The target is a hemerythrin-like domain-containing protein from Agaricineae.

Target sequence: MDTDQAEIEMKQWNRLADRMDMFHNMFKDDFNQLYDLADGSFDKLGLGLSGYLQLAQSLINHLTLHHNLEERYIFPSLGEYLPQFSKSVNGAHLQSHHDIHEGLESLGSLVKKWSKDPSHYSPNEMRQCLDGFREVLFHHLDEEVRDLQGENLMKYMTLQDVNRITV

Starting minibinder sequence: SRFNERSAKKFRVMADQVVRLYEQGLDVDEALAYVKSFFKEYVDDPEDYEEMKRIFKNFVEKGDPEEFLKDFDKLLEKILEKEKARRQ

The structures and binding effects described here, however plausible, are computed rather than measured.

## Mutant 1: Tyr34 and Ser37

What happens when the binder's second helix takes two mutations, Tyr34 to Thr and Ser37 to Asn?

Prediction: The mutant comes out behind the starting design, which stays the parent sequence, and no reliable binding pose emerges. Tyr34 lies against the target's His62, Leu65, His66 and Leu69, while Ser37 only grazes Leu65. Threonine is probably too short to replace that broad ring, though the two effects cannot be separated.

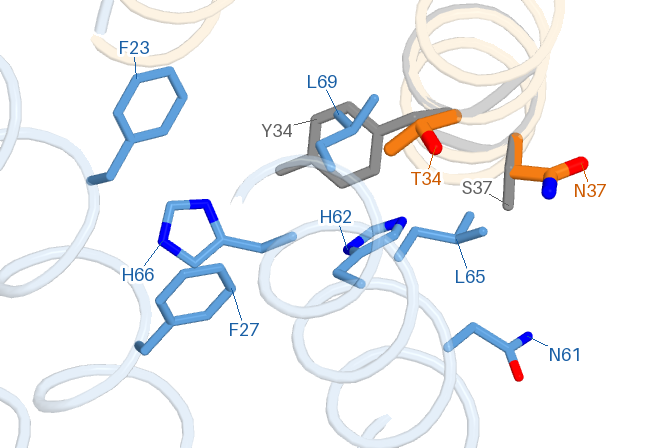
Tyr34 to Thr and Ser37 to Asn, laid onto the earlier pose near target His62, Leu65, His66 and Leu69, with old side chains gray, new ones orange and target residues blue. The close-ups each come from a single predicted structure, whose polar contacts are dashed; the text follows the consensus of the predictions, so the two can differ.

## Mutant 2: Glu30 and Glu41

How does the same helix respond to Glu30 to Asp together with Glu41 to Lys?

Prediction: The pair brings a predicted gain and is carried forward. Binder position 30 keeps its salt bridge to target Arg72. Glu41 hardly reaches the target's Ser58 and His62, whereas Lys41 rests on His62 and forms a salt bridge with the target's own Asp30. Placing a positive charge beside that acid plausibly helps, but neither mutation is tested alone here.

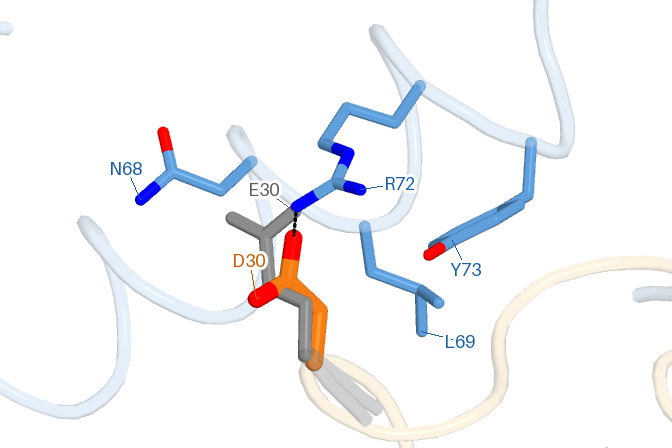
Glu30 to Asp, with target Leu69, Arg72 and Tyr73.

## Mutant 3: Asp16

What does Asp16 to Asn do in the binder's first helix?

Prediction: The predicted loss is large, and the mutation is dropped. Asp16 forms a salt bridge with target Arg19; with asparagine, the binder cannot be placed with confidence. The two side chains have nearly the same shape, so the negative charge appears to be what matters.

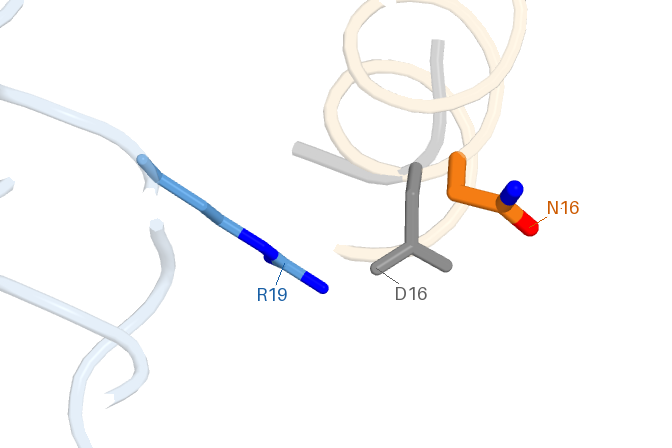
Asp16 to Asn, with target Arg19.

## Mutant 4: Leu21 and Ala33

What follows from Leu21 to Val in the first helix and Ala33 to Leu in the second?

Prediction: This mutant falls far behind in the prediction and is set aside. Leu21 sits against target Tyr73 and Thr166, and Ala33 just brushes target Leu65. No dependable pose survives the change. Valine may fall short of its partners, leucine may crowd the helix, or both.

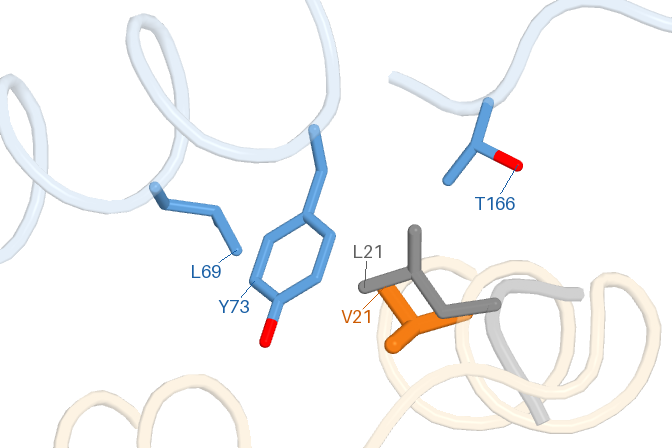
Leu21 to Val, with target Leu69, Tyr73 and Thr166.

## Mutant 5: Asp16

And what of Asp16 to Arg?

Prediction: There is a large predicted loss, so Asp16 stays. The mutation replaces the acidic partner of target Arg19 with a like charge, and the pose becomes uncertain. Since neutral asparagine also fares badly, losing the salt bridge may be reason enough, even without repulsion.

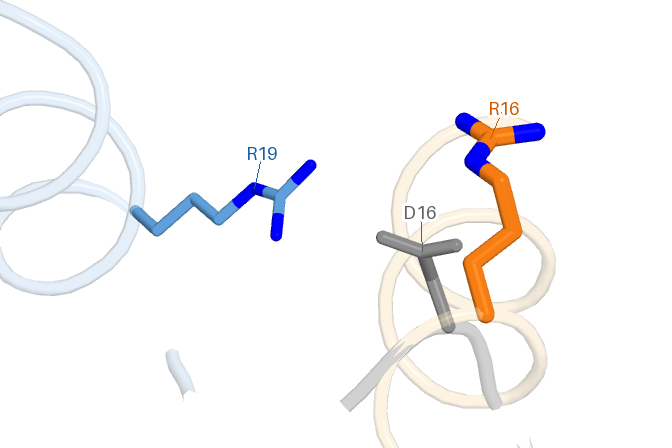
Asp16 to Arg, with target Arg19.

## Mutant 6: Arg20

How does the first helix take Arg20 to Leu?

Prediction: The mutant comes out well behind the parent sequence and is discarded. Arg20 lies near a like charge, target Arg15, but it also hydrogen-bonds to the backbone of target Asn163 and leans on Thr166. Leucine yields no trustworthy pose, which suggests that arginine's reach and polar tip outweigh the repulsion.

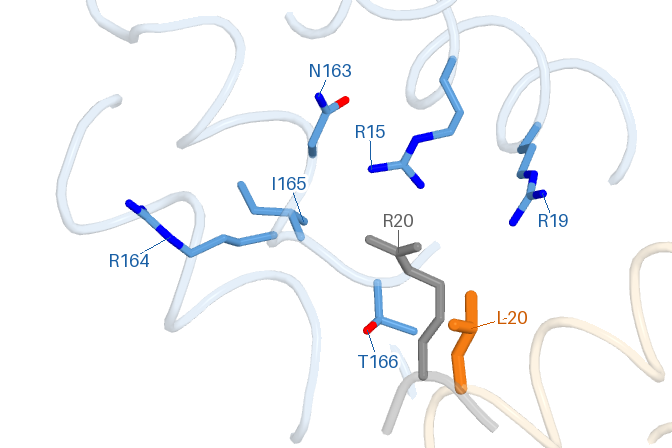
Arg20 to Leu, with target Arg15, Arg19, Asn163 and Thr166.

## Mutant 7: Lys36

What is the effect of Lys36 to Glu, in the second helix?

Prediction: A predicted gain makes this the new parent sequence. Neither side chain holds a steady contact with the target. Elsewhere, binder Gln17 and Phe38 pick up target Phe23, Leu21 reaches target Leu69, and Arg20 moves away from target Arg15. Binder Tyr34 loses Phe23, and Gln24 loses a hydrogen bond to the backbone of target Arg164. Any benefit seems indirect, perhaps through overall charge or how the helices settle.

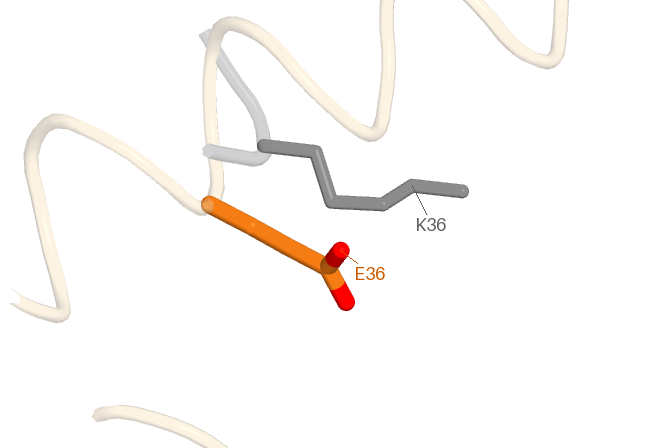
Lys36 to Glu, with no target residue close enough to be drawn.

## Mutant 8: Asp30

Where does the binder stand after Asp30 to Glu, which restores the starting residue?

Prediction: It lands far behind in the prediction, and the parent sequence keeps Asp30. That aspartate pairs with target Arg72, while the mutant has no convincing pose. The contacts do not explain this, since glutamate makes the same salt bridge in the starting design.

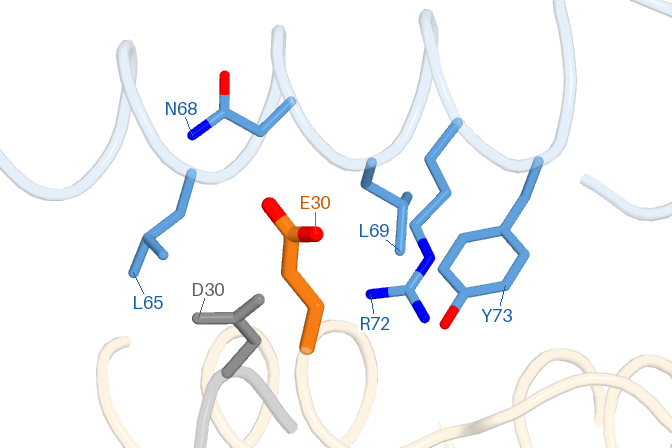
Asp30 to Glu, with target Leu69, Arg72 and Tyr73.

## Mutant 9: Lys10

What changes with Lys10 to Leu, in the first helix?

Prediction: The mutant comes out ahead in the prediction, and Leu10 is kept. Lysine touches only target Met22, whereas leucine nestles against Met22, Phe23 and Met26. A branched hydrocarbon likely suits this oily patch better than a charged side chain. The gain comes even though binder Leu21 and Phe38 lose their recently added contacts and Arg20 nears target Arg15 and Arg19.

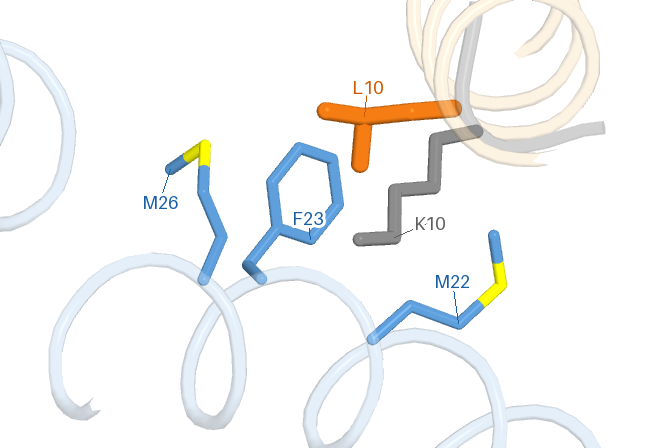
Lys10 to Leu, with target Met22, Phe23 and Met26.

## Mutant 10: Leu21

What comes of Leu21 to Lys?

Prediction: A large predicted loss follows, and leucine stays. Leu21 covers target Tyr73 and Thr166, and with lysine the model settles on no reliable arrangement. Partly burying a charge there is probably costly. Together with the valine-containing mutant, this suggests a need for a nonpolar side chain with enough reach.

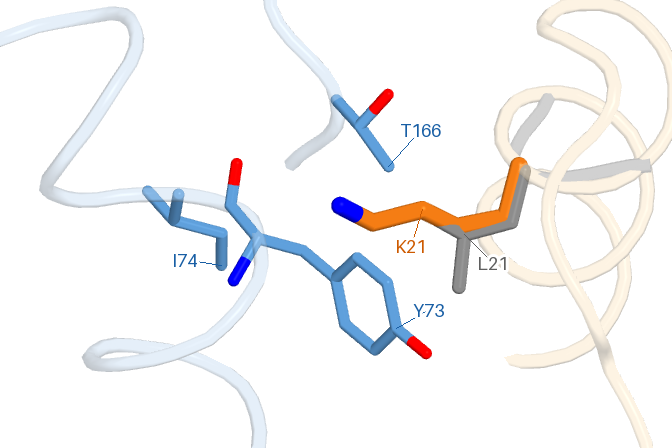
Leu21 to Lys, laid onto the earlier pose, with target Tyr73, Ile74 and Thr166.

## Mutant 11: Met14

How does Met14 to Ala play out in the first helix?

Prediction: The result is a predicted gain, and Ala14 joins the parent sequence. Alanine still touches target Phe23, as methionine does. Binder Phe38 regains Phe23, Leu21 regains target Leu69, and Ser37 meets target His62. Arg20 leaves the two target arginines, giving up its hydrogen bond to Asn163. The smaller side chain may let both helices seat more closely.

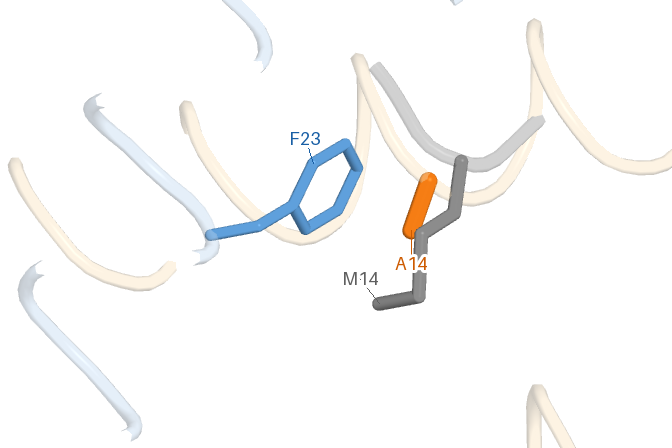
Met14 to Ala, with target Phe23.

## Mutant 12: Tyr22 and Val35

What about Tyr22 to Phe in the first helix, with Val35 to Gly in the second?

Prediction: The pair comes out behind in the prediction and is not kept. Neither position makes lasting contact with the target, before or after. The cause may lie in the binder's own fold, since glycine tends to destabilize helices and phenylalanine lacks tyrosine's hydroxyl.

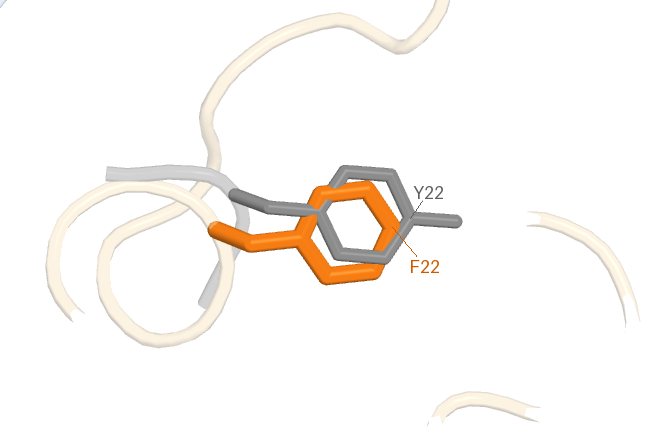
Tyr22 to Phe, with no target residue close enough to be drawn.

## Mutant 13: Tyr42

How does the second helix fare with Tyr42 to Leu?

Prediction: It takes a predicted loss, so Tyr42 remains. Both side chains lie on target Met26, but an aromatic ring may cover the methionine better. Binder Leu21 also slips off target Leu69, and Arg20 returns toward target Arg15 and Arg19, regaining its hydrogen bond to Asn163.

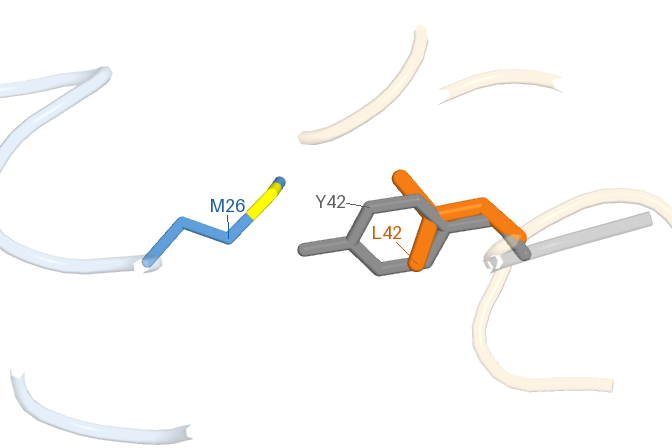
Tyr42 to Leu, with target Met26.

## Mutant 14: Asp27 and Asp30

What happens with Asp27 to Ser, in the loop between the first two helices, plus Asp30 to Glu?

Prediction: The mutant comes out about level, and the parent sequence is unchanged. Serine gives up Asp27's faint contact with target Tyr73, Glu30 keeps the salt bridge to target Arg72, and binder Tyr34 adds a hydrogen bond to target His66. Glutamate is tolerated here, so its earlier large loss may depend on the surrounding sequence.

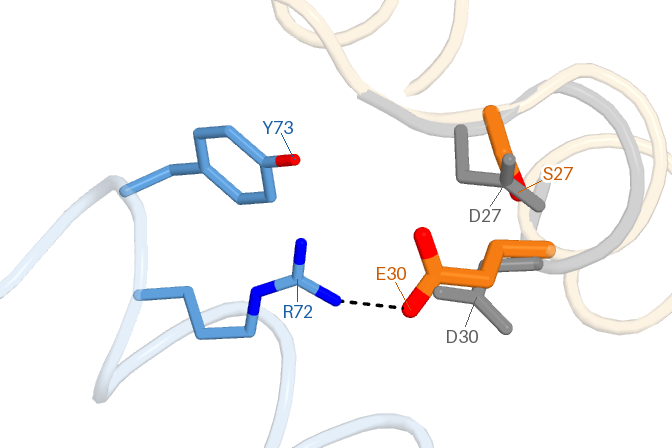
Asp30 to Glu and Asp27 to Ser, with target Arg72 and Tyr73.

## Mutant 15: Ala33

What does Ala33 to Ile do?

Prediction: Isoleucine comes out behind in the prediction, and alanine is retained. Both touch target Leu65. Binder Tyr34 gains target Phe23, but Gln17 loses it, Leu21 loses target Leu69, and Arg20 approaches target Arg15. The extra bulk may nudge the binder out of position, which would also fit the mutant carrying Leu33.

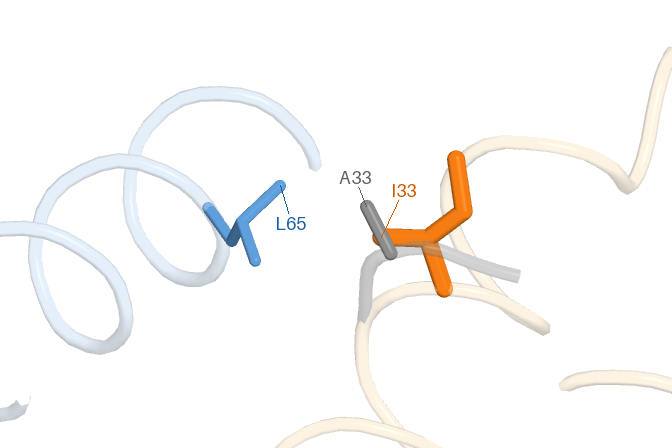
Ala33 to Ile, with target Leu65.

## Mutant 16: Arg6, Val28 and Asp30

What results from Arg6 to Lys in the first helix, with Val28 to Asp and Asp30 to Glu in the second?

Prediction: Together they give a predicted gain, and all three are carried forward. Lys6 drops Arg6's salt bridge to target Asp29, position 28 has no steady target contact either way, and Glu30 maintains the pairing with target Arg72. These contacts do not account for the gain, and no single mutation can be credited.

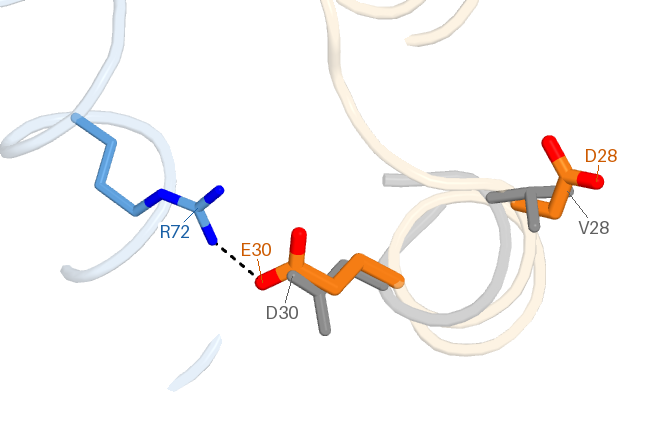
Asp30 to Glu and Val28 to Asp, with target Arg72.

## Mutant 17: Gln17

How does the first helix respond to Gln17 to Lys?

Prediction: The mutant trails far behind in the prediction and is dropped. Gln17 fits against target Phe23 and Val167, while lysine leaves the pose in doubt. A positive charge is probably unwelcome among these nonpolar residues, particularly with target Arg19 nearby.

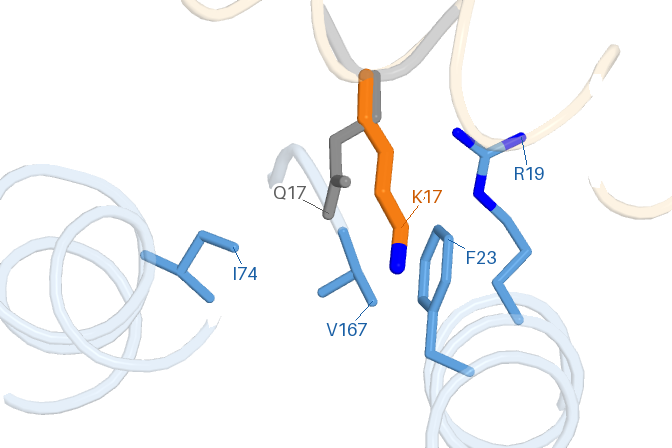
Gln17 to Lys, laid onto the earlier pose, with target Arg19, Phe23, Ile74 and Val167.

## The overall best design

Mutant 16 is the best design, with a large predicted gain over the start and a confidently modelled interface. It carries Arg6 to Lys, Lys10 to Leu, Met14 to Ala, Val28 to Asp, Lys36 to Glu and Glu41 to Lys, with position 30 back at glutamate.

Final sequence: SRFNEKSAKLFRVAADQVVRLYEQGLDDDEALAYVESFFKKYVDDPEDYEEMKRIFKNFVEKGDPEEFLKDFDKLLEKILEKEKARRQ

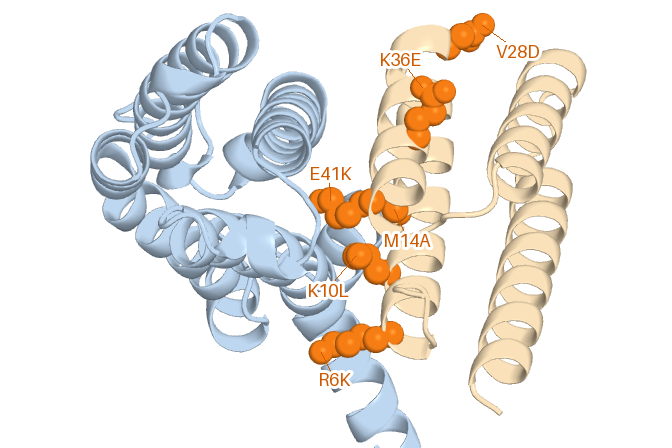
The final complex, with the target pale blue, the binder pale orange and side chains that differ from the start as orange spheres.

## What this target wants

The predictions favor nonpolar cover for the target's Met22, Phe23 and Met26, supplied by binder Leu10, Val13, a small Ala14, and aromatic Phe38 and Tyr42. They also favor Tyr34 across target His62, His66 and Leu69, Leu21 and Leu26 against target Leu69 and Tyr73, and a neutral Gln17 against target Phe23 and Val167.

Around this packing, the favored designs match the target's charges: Asp16 for Arg19, an acid at binder position 30 for Arg72, and Lys41 for target Asp30. Binder Arg20 and Gln24 provide long polar side chains at target Thr166.

The predictions argue against removing the charge at binder position 16, putting lysine at 17 or 21, placing leucine at 20 or 42, and adding bulk at 33. Less certainly, because they come from paired mutations, they also discourage shrinking Tyr34 or Leu21 and putting glycine in the second helix.